Engineer: The target is a YezG family immunity protein from Xanthomonas: MKSDNEIYNEIASILVDAAPADAEKLKINAEMKHGDDHCKSVYYYENKDGHEDWFIPNGKDINEKIMDLLIDLRRYFRLNNLFKDGSPWVAISMVIDINKSKVYSDFFYE

The starting binder is a nanobody: QVQLQESGGGLVQAGGSLRLSCAASGGSIRFYIVGWFRQAPGKEREFVAASSKSGGSTYYADSVRGRFTISRDNAKNTVYLEMNSLKPEDTAVYYCAAVLLSVSNVRSPSEYAFWGQGTQVTVSS

Here is the predicted structure of the unmutated complex.
Amino acid sequence: MKSDNEIYNEIASILVDAAPADAEKLKINAEMKHGDDHCKSVYYYENKDGHEDWFIPNGKDINEKIMDLLIDLRRYFRLNNLFKDGSPWVAISMVIDINKSKVYSDFFYE
Amino acid sequence: QVQLQESGGGLVQAGGSLRLSCAASGGSIRFYIVGWFRQAPGKEREFVAASSKSGGSTYYADSVRGRFTISRDNAKNTVYLEMNSLKPEDTAVYYCAAVLLSVSNVRSPSEYAFWGQGTQVTVSS
């Protein structure tokens, strides 16, 4: 099973190649509900001037690839007993700071 | 996402030189810290060298410092390991590895998310 760090690196790898070339931060808001068959993702970028806008990822099947990785991340949480109060999160907000090479995640529960 | 392929291995006499290449595809190597590791039969995989994303910082194992040079060409999507003054002890399978998110220890194999399949280097005495 992939570690959470491996999963974060794979998500970041996909998004840096799918984002506008001048992006310095990326954000994904993904809503997944309880099953492994639903993911609504919205993507944002921020450039060096602080300008923020949404974008449509450039590439084939990006939403499906991201969904699969988020399912893997939720499985990682389940197997490692990381869920708050034992219930799986249903949404994630993730920020990738390209310059600092850091990821920041917030998880949302019902 | 990035995939890595090593090349340039082979058989060389002690004191000789080799240049290994780590070619990236499916993603841009400019976003990654890249490390070289090696594994001899019956031994654990060990750190050899690492390059920051820009190439401005380089790191070497003590056993190779002064003999090996890591470099990168982000325009060609490739990272290199120039190996000089080779010794029989350098005989191993050499792997390149990459990671996008920052790590606390560039020398640890567990910090790297993407790995090549390896290339054999054999140094005869």

Where does it sit?

Analyst: Against a target helix bearing Asn9, Ala12, Ser13 and Val16, and a neighbouring stretch from Ile98 to Val103. Numbering is sequential along each chain, not an antibody scheme. All structures and binding outcomes here are computed, not measured.

Engineer: The binder's CDR3 residue Leu101 rests against target Tyr8, Asn9, Lys102 and Val103. Does leucine 101 to isoleucine bind more tightly or more loosely?

Analyst: More tightly, by prediction, so it becomes the working design. Ile101 keeps the backbone hydrogen bond to target Asn9 and trades target Lys102 for Ser101, while binder Ser102 loses a hydrogen bond. Branching nearer the backbone may fit better here.

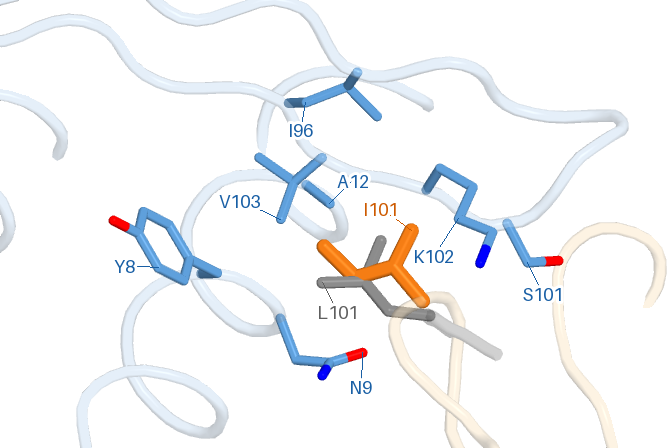
Leucine 101 to isoleucine near target Tyr8, Asn9 and Val103, with the old side chain gray, the new orange and target residues blue. In every panel, a dashed line is a polar contact in that particular model; a bond that most other predictions lack is treated as absent in the text.

Engineer: Arg30 in CDR1 grazes target Ala21. After arginine 30 to valine, how well does it bind?

Analyst: Probably far less well. No reliable complex is predicted, which that faint contact doesn't explain.

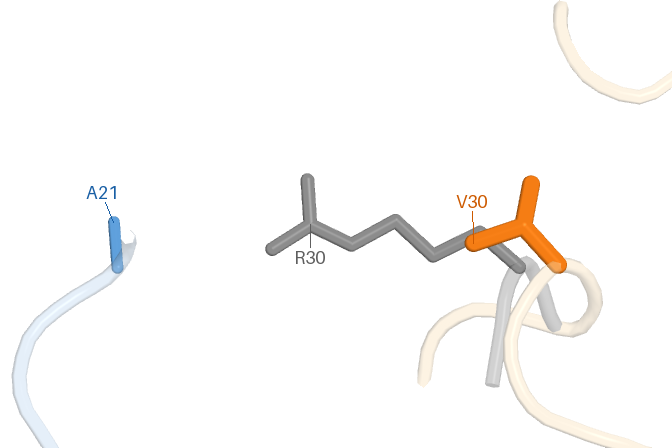
Arginine 30 to valine beside target Ala21.

Engineer: In CDR1, Phe31 lies against target Val16 and Ile98, while Ile33 has no stable contact. Do phenylalanine 31 to tyrosine and isoleucine 33 to asparagine weaken binding?

Analyst: It is predicted stronger, in fact, and both carry forward. Tyr31 covers the same hydrophobic patch, and Asn33 stays unengaged. Binder Val103 gains target Asn5, while Ile101 leaves target Tyr8. The loops may settle differently, but neither replacement can take sole credit.

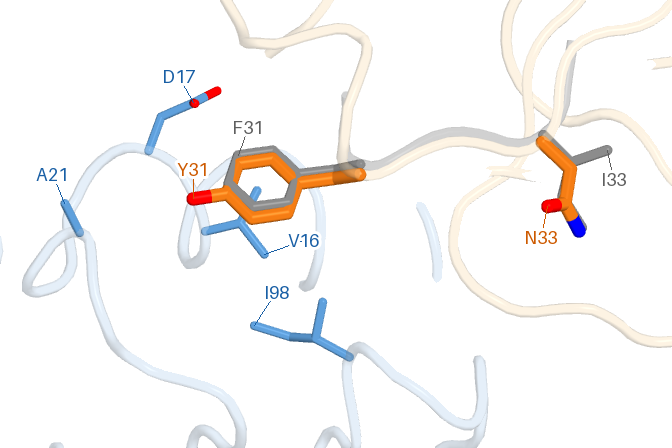
Phenylalanine 31 to tyrosine and isoleucine 33 to asparagine, with target Val16 and Ile98.

Engineer: Binder Gly26 skims target Asp17. Leu100 contacts target Ala12 and Val16, and both it and Ile101 hydrogen-bond through their backbones to target Asn9. Do glycine 26 to arginine, leucine 100 to tryptophan and isoleucine 101 to aspartate enhance binding?

Analyst: No, predicted binding falls sharply, with no convincing arrangement. Burying aspartate's charge or fitting tryptophan's bulk could be costly, but the effects aren't separable.

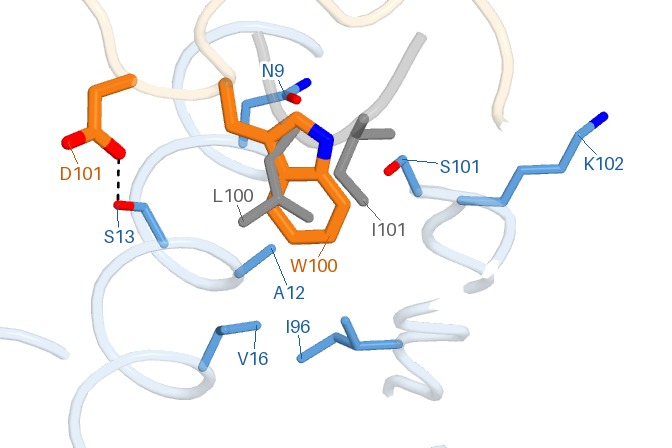
Leucine 100 to tryptophan and isoleucine 101 to aspartate, with target Asn9, Ala12 and Val16.

Engineer: Lys53 in CDR2 hydrogen-bonds to target Ile98 and Ser101, binder Val103 meets target Asn5, and Asn33 lacks a steady partner. Is the design with asparagine 33 to isoleucine, lysine 53 to glutamine and valine 103 to threonine stronger or weaker?

Analyst: Weaker, as modelled. Gln53 keeps both bonds, but Thr103 only brushes the target. Binder Val2 and Tyr32 lose hydrogen bonds to target Ser13, perhaps outweighing a new one from Ile101 to target Asn5.

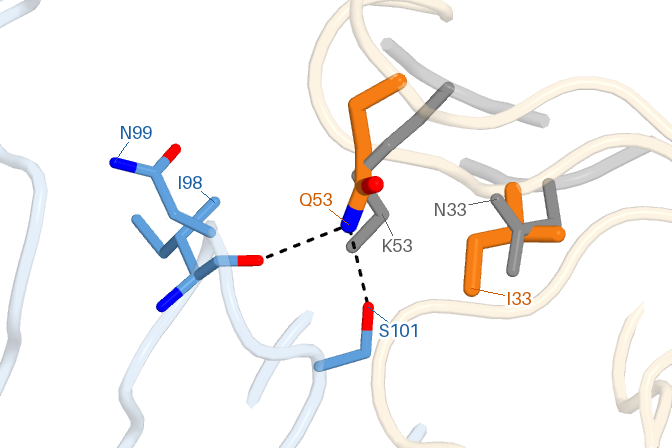
Lysine 53 to glutamine and asparagine 33 to isoleucine, with target Ile98, Asn99 and Ser101.

Engineer: Binder Ser28 grazes target Asp17, while Tyr31 and Lys53 both engage target Ile98. I only have budget for improvements. Do serine 28 to threonine, tyrosine 31 to arginine and lysine 53 to tryptophan qualify?

Analyst: They don't; computed binding goes far down. Arg31 bonds to the target backbone at Ala21 and Ala23, and Trp53 lies on target Ile98 and Asn99. But binder positions 31 and 100 both leave target Val16, and the new contacts may not repay that lost hydrophobic cover.

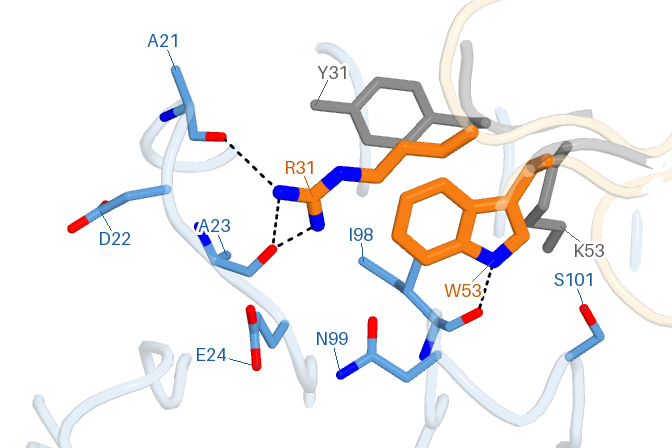
Tyrosine 31 to arginine and lysine 53 to tryptophan, with target Ala21, Ala23, Ile98 and Asn99.

Engineer: Binder Val99 skims target Asn9, and Leu100 sits on target Ala12 and Val16. With valine 99 to alanine and leucine 100 to phenylalanine, is binding tighter or looser?

Analyst: Much looser in the prediction, with no dependable placement. The pair may disturb the shape of CDR3.

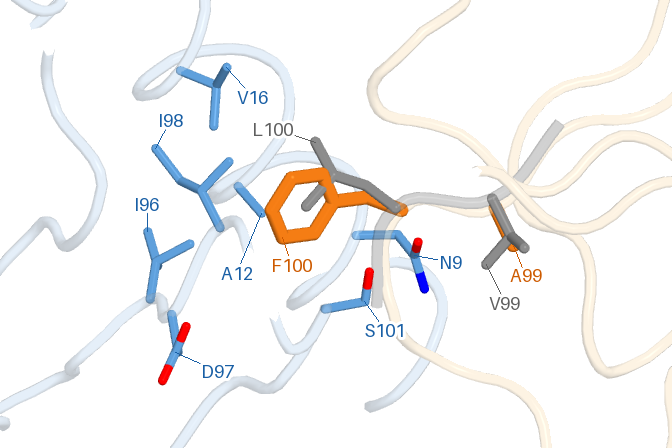
Valine 99 to alanine and leucine 100 to phenylalanine, with target Asn9, Ala12, Val16 and Ile98.

Engineer: How well does it bind after leucine 100 to phenylalanine alone, at that same patch?

Analyst: Probably far less well than the working design. Again no clear complex emerges, so in this setting the ring alone seems enough to unsettle the loop.

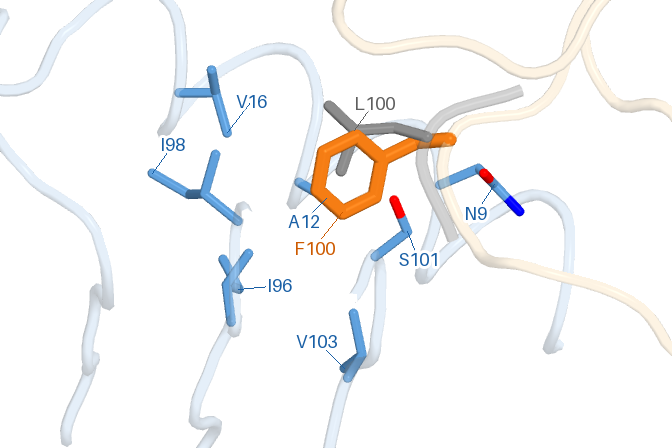
Leucine 100 to phenylalanine near target Ala12, Val16, Ile96 and Ile98.

Engineer: Does serine 28 to valine, at CDR1's light contact with target Asp17, make a weaker binder?

Analyst: Yes, much weaker by prediction, with no settled pose. So small a contact doesn't account for that.

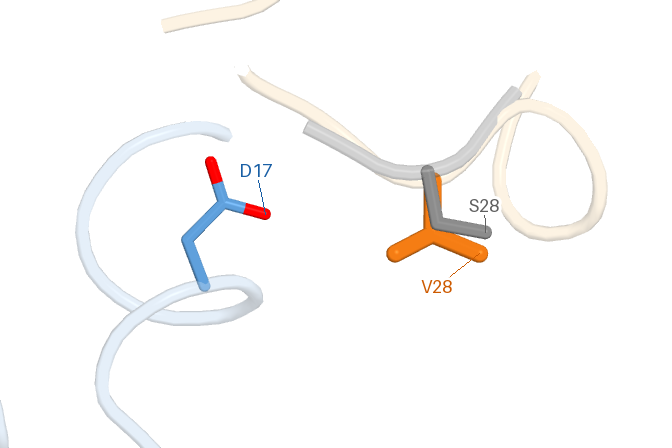
Serine 28 to valine beside target Asp17.

Engineer: Does leucine 100 to arginine, over target Ala12 and Val16, enhance binding?

Analyst: No, it greatly reduces expected binding, and no trustworthy complex forms. A charge probably suits that nonpolar patch poorly.

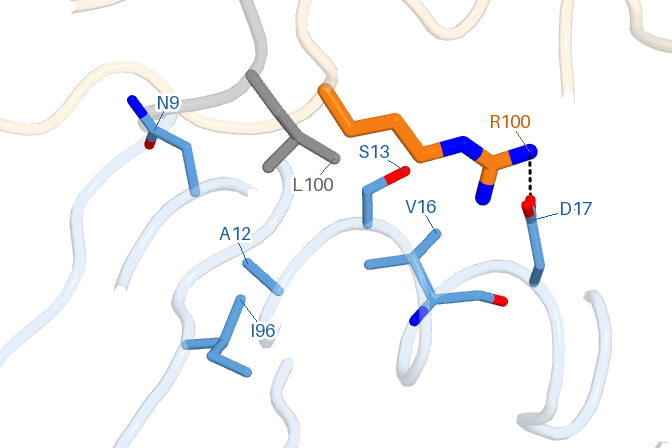
Leucine 100 to arginine near target Ala12, Val16 and Ile96.

Engineer: Phe114 in CDR3 lies across target Asn9, Glu10 and Ser13. Is phenylalanine 114 to leucine stronger or weaker?

Analyst: Far weaker, as computed, and the binder's placement is uncertain. Leucine may lack the broad, flat face needed to cover this part of the helix.

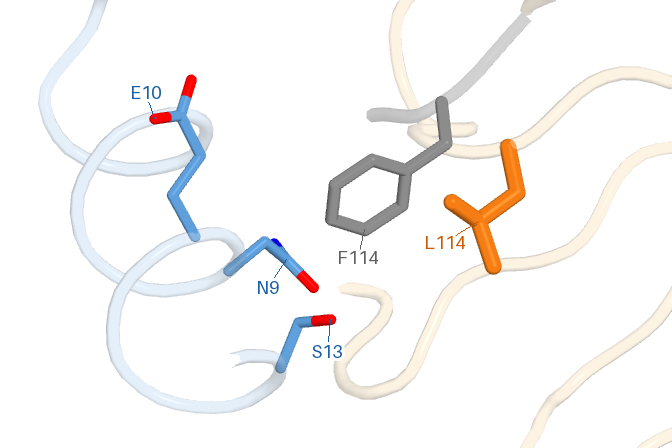
Phenylalanine 114 to leucine, with target Asn9, Glu10 and Ser13.

Engineer: Binder Val99 grazes target Asn9, Ile101 nestles between the helix and target Val103, and binder Val103 meets target Asn5. Do valine 99 to tyrosine, isoleucine 101 to glutamate and valine 103 to asparagine merit my budget?

Analyst: They don't; predicted binding drops steeply, leaving no reliable pose. Burying an acid at position 101 is again a suspect, though not an isolated one.

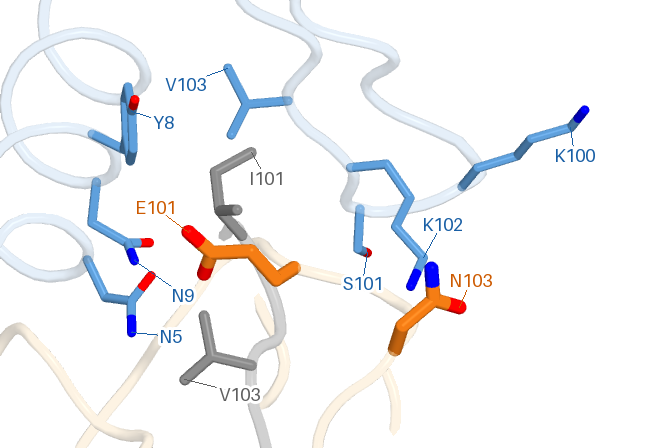
Isoleucine 101 to glutamate and valine 103 to asparagine, laid onto the earlier design's pose, with target Asn5, Tyr8 and Asn9.

Engineer: Binder Gly26 and Val99 lightly touch target Asp17 and Asn9 respectively, and Leu100 covers target Ala12 and Val16. With glycine 26 to arginine, valine 99 to alanine and leucine 100 to phenylalanine, is binding tighter or looser?

Analyst: Far tighter, by prediction, and all three enter the working design. Phe100 keeps target Ala12 and Val16 and reaches Ile96 and Ile98, plausibly bridging both sides of the site. Binder Gln1 and Tyr32 settle against target Ser13, and Lys53 adds a bond to the backbone of target Asn99, though Ile101 sheds some contacts.

The same design without Arg26 fares very poorly, so Arg26 makes the difference in this combination. It has no stable target contact, so the contacts don't explain how.

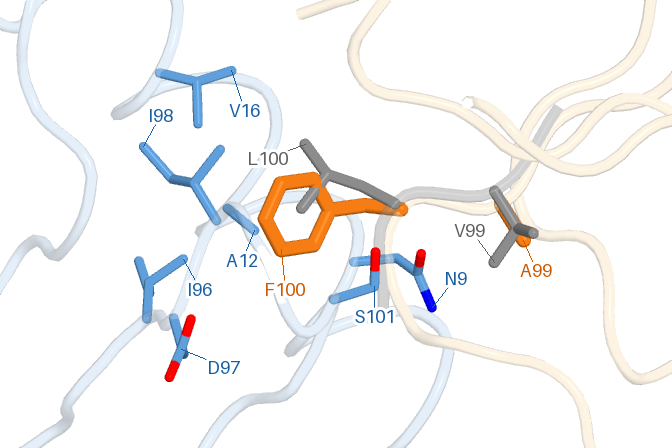
Valine 99 to alanine and leucine 100 to phenylalanine, with target Ala12, Val16, Ile96 and Ile98.

Engineer: Binder Tyr32 hydrogen-bonds to target Ser13, and Ile101 contacts target Tyr8, Asn9 and Val103. After tyrosine 32 to arginine and isoleucine 101 to tyrosine, how well does it bind?

Analyst: Probably much less well, with no credible complex predicted. Disrupting the Ser13 contact or crowding position 101 could be responsible.

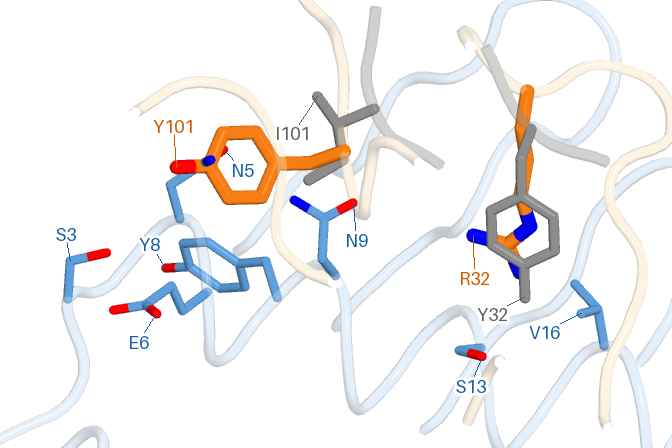
Tyrosine 32 to arginine and isoleucine 101 to tyrosine, laid onto the earlier design's pose, with target Tyr8, Asn9 and Ser13.

Engineer: Binder Tyr32 and Phe114 both press on target Ser13. Do tyrosine 32 to methionine and phenylalanine 114 to isoleucine weaken binding?

Analyst: Yes, greatly, as modelled, and no pose is convincing. Removing both rings probably leaves the helix poorly covered, consistent with the leucine replacement at 114.

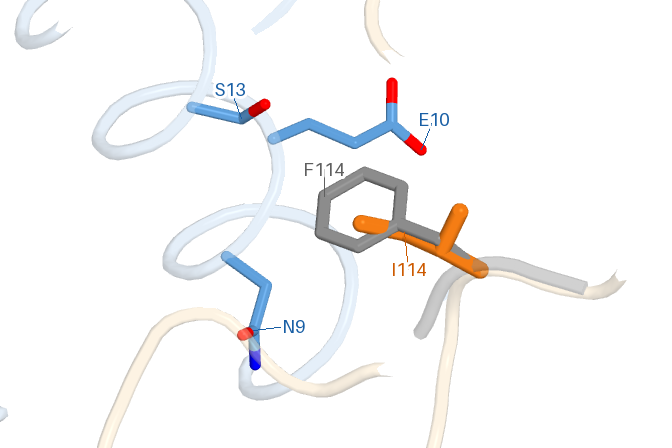
Phenylalanine 114 to isoleucine, laid onto the earlier design's pose, with target Asn9, Glu10 and Ser13.

Engineer: Gly56 in CDR2 has no lasting target contact. Does glycine 56 to serine enhance binding?

Analyst: No, predicted binding is about the same, so glycine stays. Ser56 also makes no steady contact, which likely explains it.

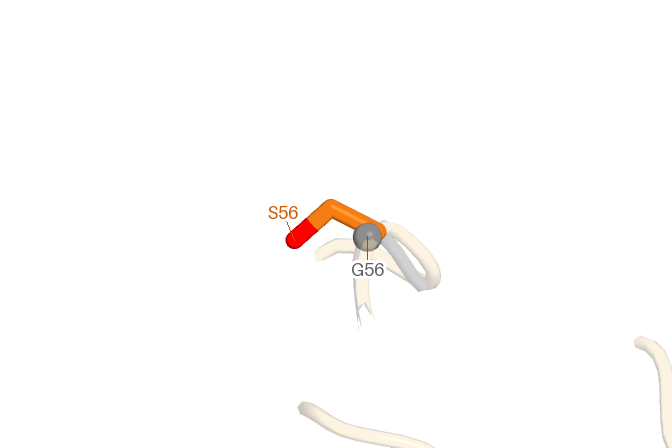
Glycine 56 to serine, with no target residue close enough to draw.

Engineer: Which design is best overall?

Analyst: The one carrying Arg26, Tyr31, Asn33, Ala99, Phe100 and Ile101, predicted to bind far better than the start, with a confidently modelled interface: QVQLQESGGGLVQAGGSLRLSCAASRGSIRYYNVGWFRQAPGKEREFVAASSKSGGSTYYADSVRGRFTISRDNAKNTVYLEMNSLKPEDTAVYYCAAAFISVSNVRSPSEYAFWGQGTQVTVSS

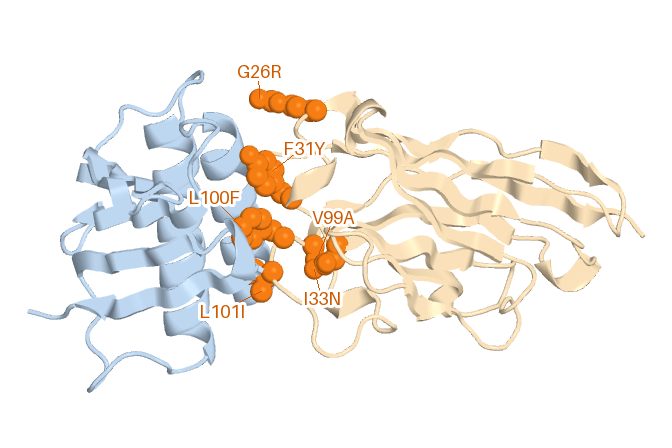
The whole final complex, target pale blue and binder pale orange, with side chains that differ from the start as orange spheres.

Engineer: What does this target want from a binder?

Analyst: The predictions favor hydrophobic cover over target Ala12, Val16, Ile96 and Ile98, supplied by binder Tyr31 and Phe100, although Phe100 succeeds here only alongside Arg26 and Ala99. They favor isoleucine at binder position 101, with the backbones of 100 and 101 bonded to target Asn9. Aromatic Tyr32 and Phe114 suit the helix around target Ser13, while the binder's polar Lys53 and Ser102 bond along the target backbone from Ile98 to Ser101.

They disfavor arginine at binder position 100, aliphatic replacements at 114, and valine at 28 or 30. Acids or tyrosine at 101 also fare poorly, though only seen in combinations. Positions with little target contact can still matter greatly, so each replacement needs judging in the context of the others.